The target is an FHA domain-containing protein from Gammaproteobacteria.

Target sequence: MALLAQLVDDVVVSKFDLQPGRLSIGRHPDNDIMIDDISVSGHHAMIEVVPSEYLEGTLEFFIVDQGSKNGTFVNESPVRERERLVDGDVIRLAWNKFKLIDTGSSQFTSTAHVLQ

Starting minibinder sequence: NPNEMSEADVEALYEEIRAVLEANGISQGKFTLEKFRRLVREVARTQKSPEAVRARVIRVFSSPIRQALQ

Every structure and every effect on binding described here is computed, reflecting a prediction of the interface rather than a measurement.

## Positions 16 and 39

What happens when the binder takes E16→Q + L39→Y, removing a charge from helix 1 and enlarging a side chain on helix 2?

Result: The mutant is predicted to bind far worse than its parent, the starting design. Binder E16 only grazes target L115, whereas L39 rests against target Y54 and R84. Tyrosine may be too bulky for that space, but the mutant cannot be placed reliably on the target, and neither swap is tested alone. Both are dropped.

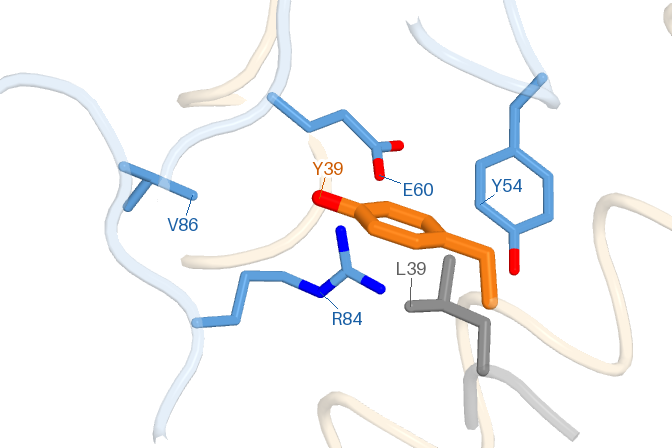
L39→Y near target Y54, E60, R84 and V86, with the old side chain gray, the new one orange and target residues blue. These views use one predicted model apiece and draw its polar contacts as dashes; the text follows the consensus of the predictions, so the two can differ.

## Position 30

How does the binder respond to K30→L, which trades a charged loop residue for a hydrophobic one?

Result: The modelled interface improves. The lysine hardly reaches target E53, while leucine lies against target E53, Y54 and E56. Binder K35 also gains a hydrogen bond to the backbone of target E53. A nonpolar side chain probably helps the two loops settle together. This mutant becomes the parent.

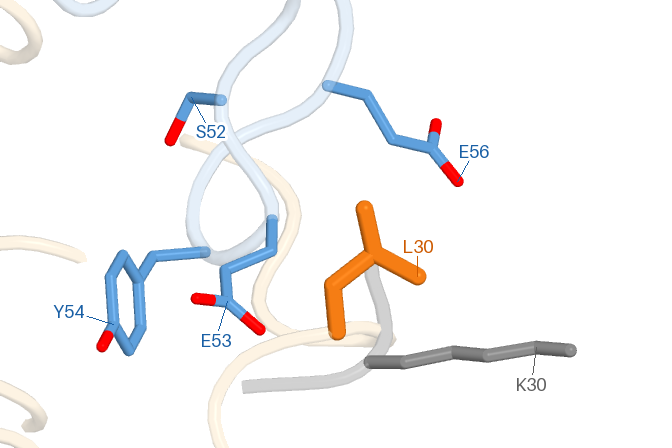
K30→L beside target S52, E53, Y54 and E56.

## Positions 31 and 42

What follows from F31→S + E42→N, which puts small polar residues in the binder's loop and helix 2?

Result: The pair is predicted to diminish binding, so the parent stays. S31 still touches target Y54, and binder S31 and G29 form backbone hydrogen bonds with target Y54 and E56, respectively. However, binder L30 loses its packing against that loop, and N42 gives up the salt bridge to target R84. The new bonds apparently do not repay these losses, though either swap could be responsible.

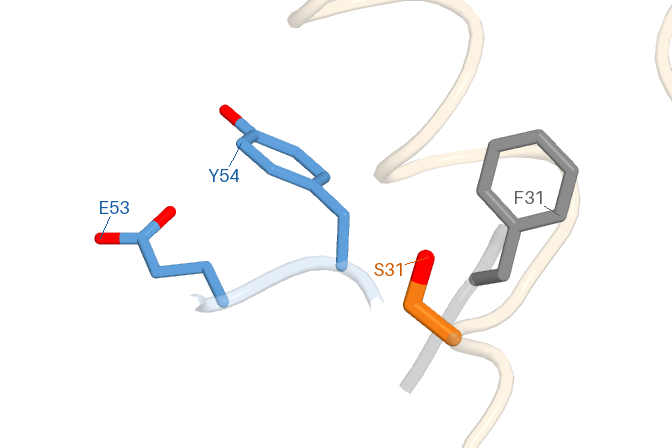
F31→S beside target E53 and Y54.

## Positions 28 and 61

Does Q28→T + F61→M, in the binder's loop and helix 3, change the prediction?

Result: This mutant is predicted to bind better, and both swaps join the parent. The contacts do not explain why. Position 28 has no lasting target contact before or after, and methionine meets target Y54 as phenylalanine does. Binder L30 even loses contact with target E53, and binder R66 its salt bridge to target D87.

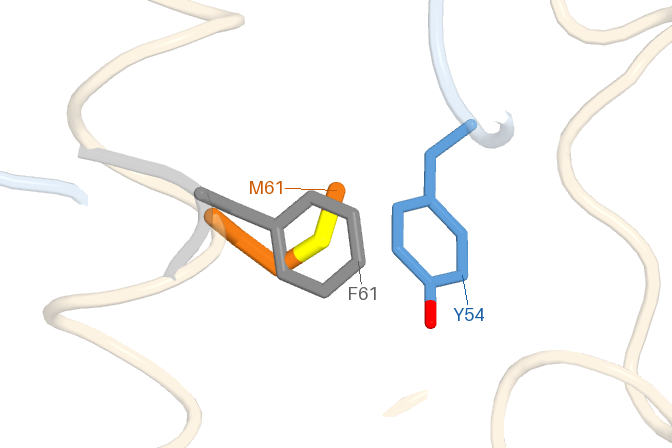
F61→M beside target Y54.

## Position 39

What does L39→A do by trimming a helix 2 side chain to a methyl group?

Result: It brings a large predicted loss and is discarded. Binder L39 spans target Y54 and R84, while alanine reaches only Y54. Binder E42 picks up packing against R84, evidently without compensating. This single swap suggests that the site needs enough nonpolar bulk to meet both the tyrosine ring and the arginine's long side chain.

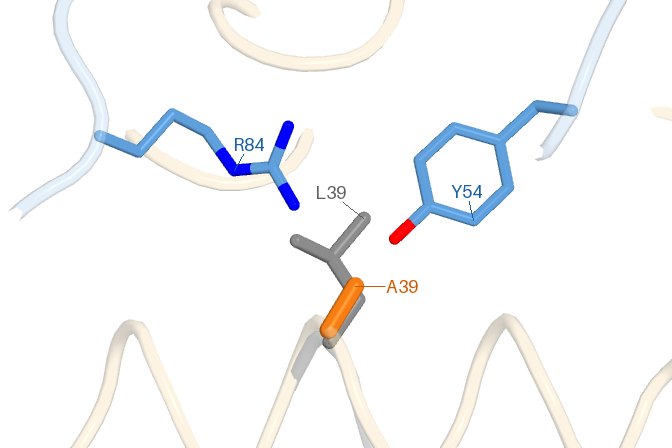
L39→A with target Y54 and R84.

## Position 70

Does a negative side chain at the binder's C-terminus, from Q70→D, matter?

Result: Predicted binding is about the same, and the parent keeps Q70. Glutamine brushes target S105, and aspartate brushes S105 and Q107. Such glancing contact at a chain end probably contributes little.

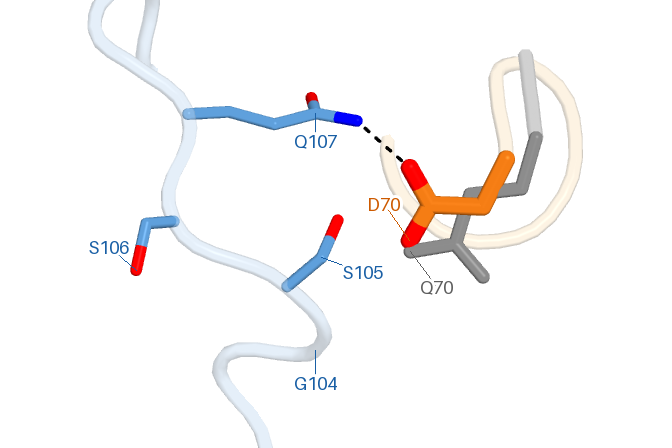
Q70→D near target G104, S105, S106 and Q107.

## Position 56

How does an aromatic ring compare with a positive charge when binder helix 3 takes R56→Y?

Result: The modelled interface deteriorates sharply, so R56 stays. Arginine donates a hydrogen bond to the backbone of target R84 and forms a salt bridge with target D89. Tyrosine lies against target V86 and D89 and hydrogen-bonds to D89, but supplies neither the charge pair nor the backbone bond. Packing seems a poor substitute for that combination.

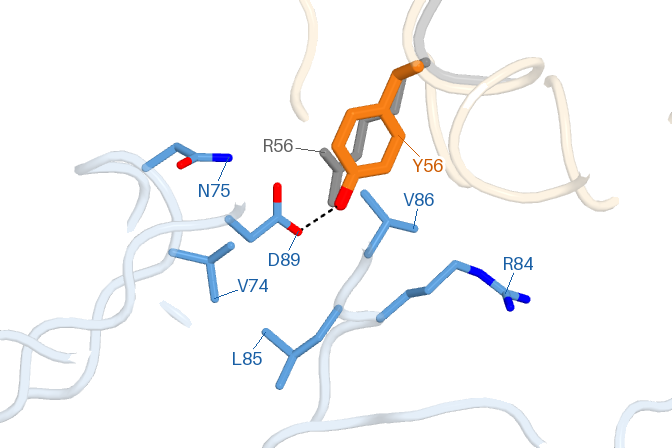
R56→Y among target residues including R84, V86 and D89.

## Positions 35 and 42

What comes of K35→E + E42→F, reversing one charge on binder helix 2 and removing another?

Result: The calculation strongly disfavors the pair, and it is dropped. E35 hydrogen-bonds to target Y54 in place of lysine's bond to the E53 backbone. F42 leans on target E83, and the salt bridge to R84 is gone. Binder L39 and M61 also lose contact with target Y54, and binder L30 with target E56. An added negative charge may sit badly beside this acidic loop, but the two swaps cannot be separated.

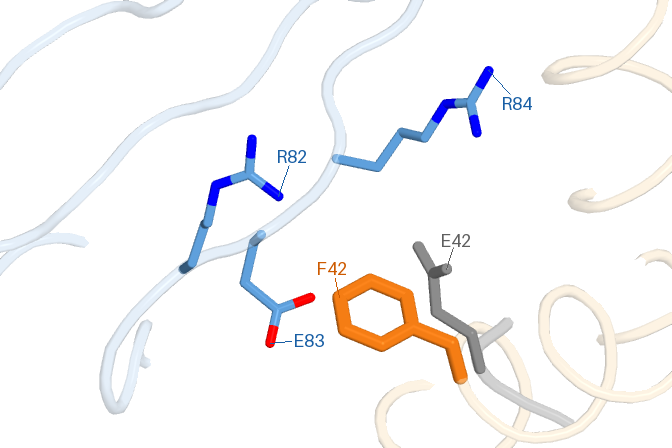
E42→F near target R82, E83 and R84.

## Position 13

Does L13→M, a more flexible hydrophobic residue on binder helix 1, make a difference?

Result: The prediction hardly moves, and the parent is retained. Leucine only skims target L115, and methionine makes no consistent contact, which suggests a peripheral position. Binder L39 also loses its packing against target R84 without evident cost, so that contact alone may not explain the L39→A result.

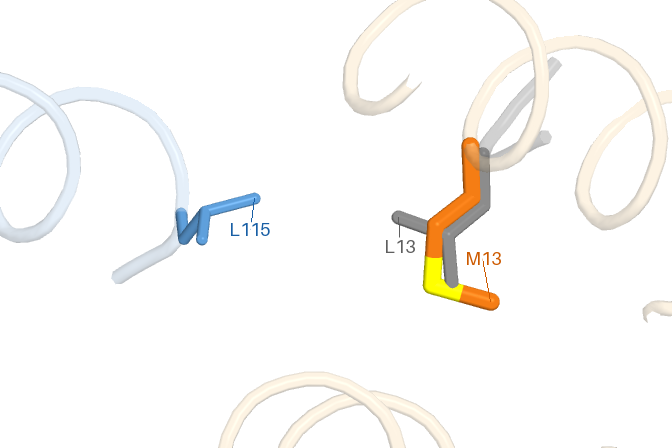
L13→M near target L115.

## Position 62

What is the effect of removing a hydroxyl from binder helix 3 with S62→A?

Result: The swap is neutral in the calculation and is not carried forward. Neither residue keeps steady contact with the target. Alanine generally suits helices, but that brings no visible advantage here.

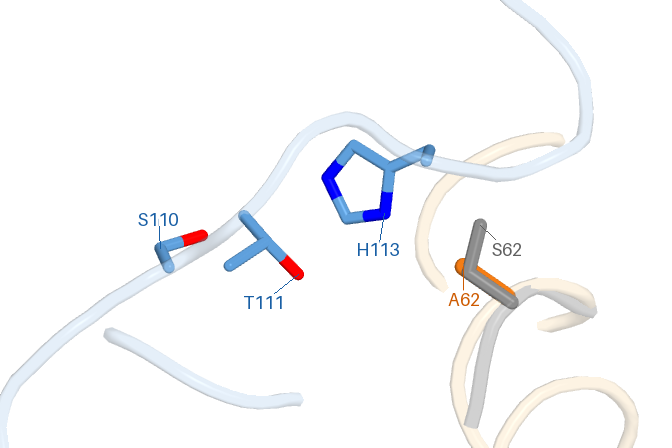
S62→A near target S110, T111 and H113.

## Position 64

How does the binder fare when P64→L replaces the proline within helix 3?

Result: The swap is predicted to boost binding and enters the parent. Proline touches target L55 and T58, whereas leucine reaches across S52, Y54, L55 and E60. Binder L30 regains target E53, although binder M61 loses target Y54. Broader packing is a likely reason for the gain, and restoring a backbone NH may also steady the helix.

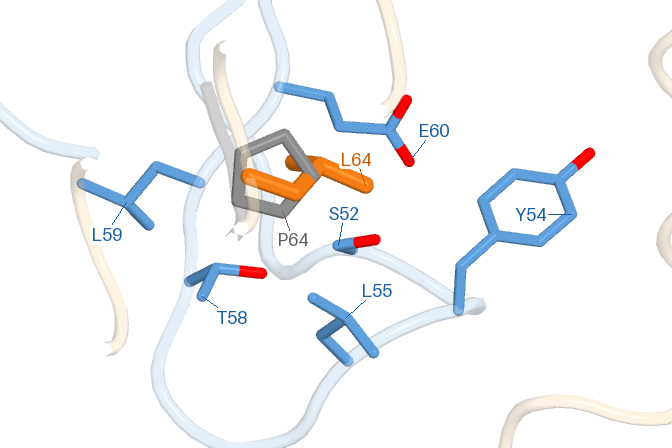
P64→L among target S52, Y54, L55, T58, L59 and E60.

## Position 24

What does a histidine ring do on binder helix 1, introduced by N24→H?

Result: Predicted binding is essentially unchanged, so N24 remains. Asparagine makes only faint contact with target T111, and histidine finds no regular partner. There seems to be little here to lose.

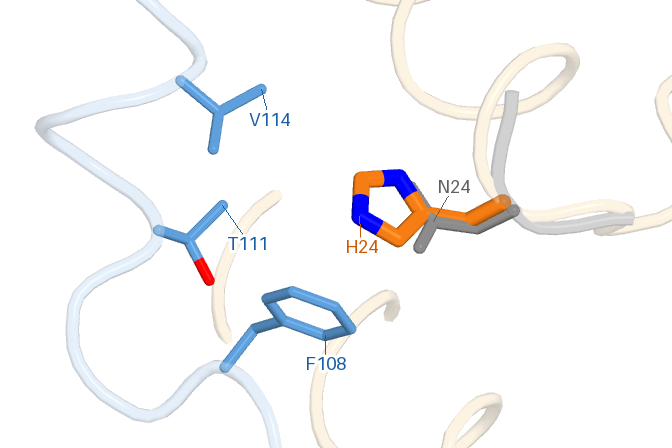
N24→H near target F108, T111 and V114.

## Positions 21 and 39

What if binder helices 1 and 2 each exchange a leucine for a charged residue, in L21→D + L39→K?

Result: A large predicted loss follows, and both swaps are rejected. In the parent, L21 sits against target L55, and L39 against target Y54 and R84. The mutant has no dependable bound arrangement to inspect. Burying charges in these nonpolar contacts is plausibly costly, and lysine may also repel target R84.

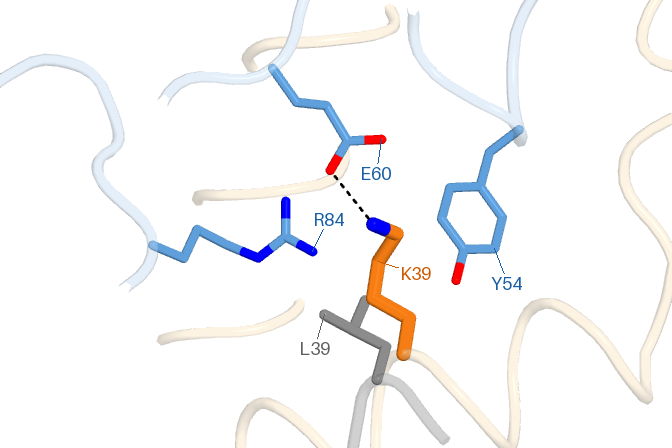
L39→K near target Y54, E60 and R84.

## Positions 38 and 46

Where does R38→Y + T46→N, both on binder helix 2, leave the interface?

Result: The calculation puts it level with the parent, which is kept. Y38 gives up arginine's salt bridge to target E53, while N46 turns a marginal contact with target E83 into a hydrogen bond. Binder M61 gains packing against target L55, and binder R66 a salt bridge to target D102. The changes may cancel, or each may matter little.

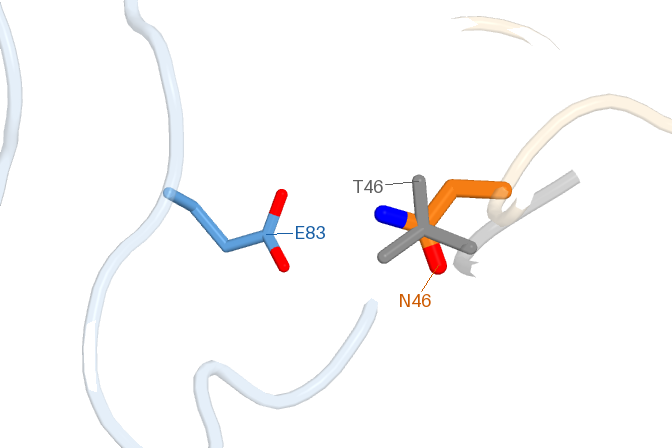
T46→N beside target E83.

## Position 70 again

Does shortening the binder's terminal side chain with Q70→N have an effect?

Result: No appreciable change is predicted, and Q70 stays. Glutamine lightly touches target M1, T103, G104 and S105, and asparagine only G104. Binder L64 also loses contact with target S52. As with aspartate, the terminus appears too loosely engaged to matter much.

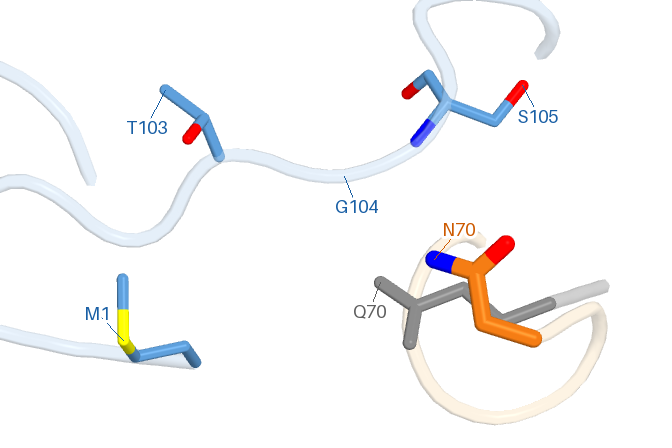
Q70→N near target M1, T103, G104 and S105.

## Positions 17 and 26

What happens with I17→P + I26→T, in binder helix 1 and the loop after it?

Result: The mutant is predicted to bind worse and is set aside. I17 rests on target L115 and I26 on target L55, but neither replacement holds a contact, and the binder shifts on the target. Lost hydrophobic packing and a helix disturbed by proline are both plausible causes.

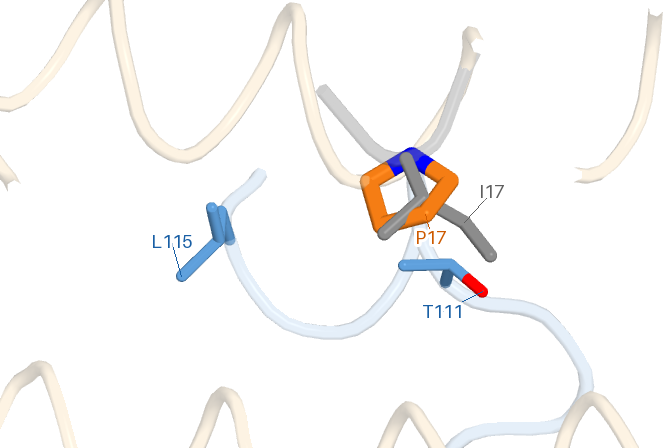
I17→P near target T111 and L115.

## Positions 56 and 64

How does binder helix 3 take R56→Q + L64→I, a neutral amide together with a leucine isomer?

Result: The modelled interface deteriorates, and the parent stands. Q56 merely grazes target V86, losing the bonds to target D89 and the R84 backbone. I64 keeps target Y54, L55 and E60 but misses S52. Given R56→Y, the missing arginine is the likelier cause, although this mutant does not isolate it.

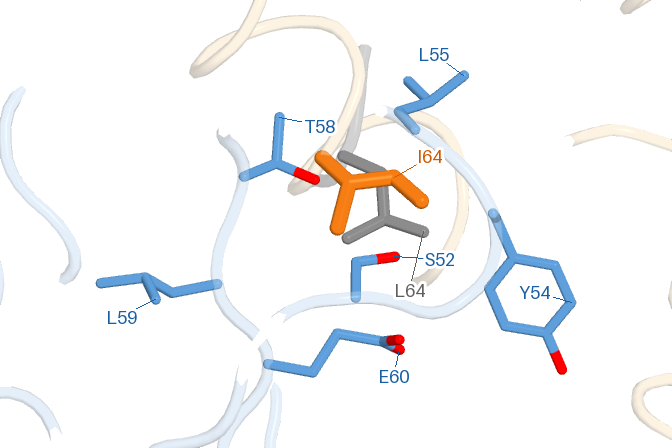
L64→I among target S52, Y54, L55, T58, L59 and E60.

## Position 65

What does shrinking a hydrophobic side chain on binder helix 3 do, in I65→A?

Result: Predicted binding holds roughly steady, and the swap is not adopted. Isoleucine contacts target L115, while alanine meets target F108, as binder V20 and S62 now do too. Binder L64 loses target S52 and E60. Repacking around the target's helix may offset the losses.

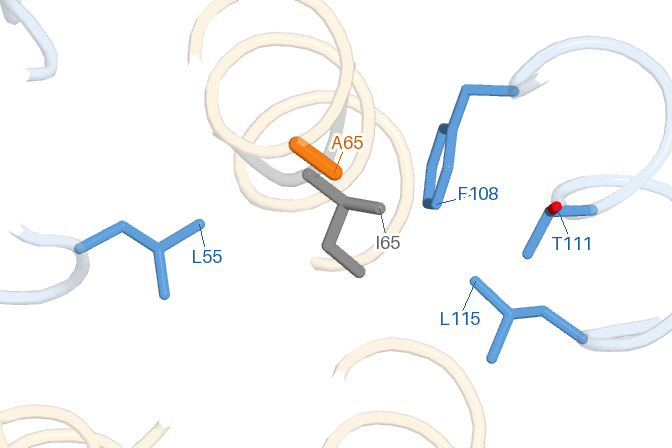
I65→A near target L55, F108, T111 and L115.

## What this target wants

The best design carries Q28→T + K30→L + F61→M + P64→L. It is predicted to bind far better than the start, with a confidently modelled interface.

Final sequence: NPNEMSEADVEALYEEIRAVLEANGISTGLFTLEKFRRLVREVARTQKSPEAVRARVIRVMSSLIRQALQ

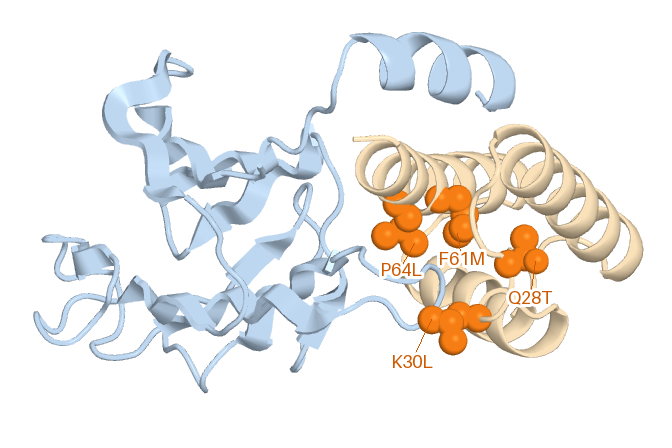
The whole final complex, with the target pale blue, the binder pale orange and side chains that differ from the start as orange spheres.

The predictions favor hydrophobic cover for the target loop around Y54 and L55. Leucines at binder positions 30, 39 and 64 have the clearest support, each from a single swap. They also favor arginine at binder position 56, where it pairs with target D89 and hydrogen-bonds to the R84 backbone.

Paired swaps give less direct support for keeping binder I17, L21 and I26 nonpolar against target L115 and L55, binder K35 bonded to the target E53 backbone, and binder E42 opposite target R84. Binder T28 and M61 are favored together, for reasons the contacts leave open. Binder positions 13, 24, 38, 46, 62, 65 and 70 tolerate the swaps tried without predicted gain.

The calculations argue against shrinking binder L39 or replacing R56. With less certainty about the individual swaps, they also disfavor tyrosine at 39, charges at 21 and 39, glutamate at 35 and proline at 17.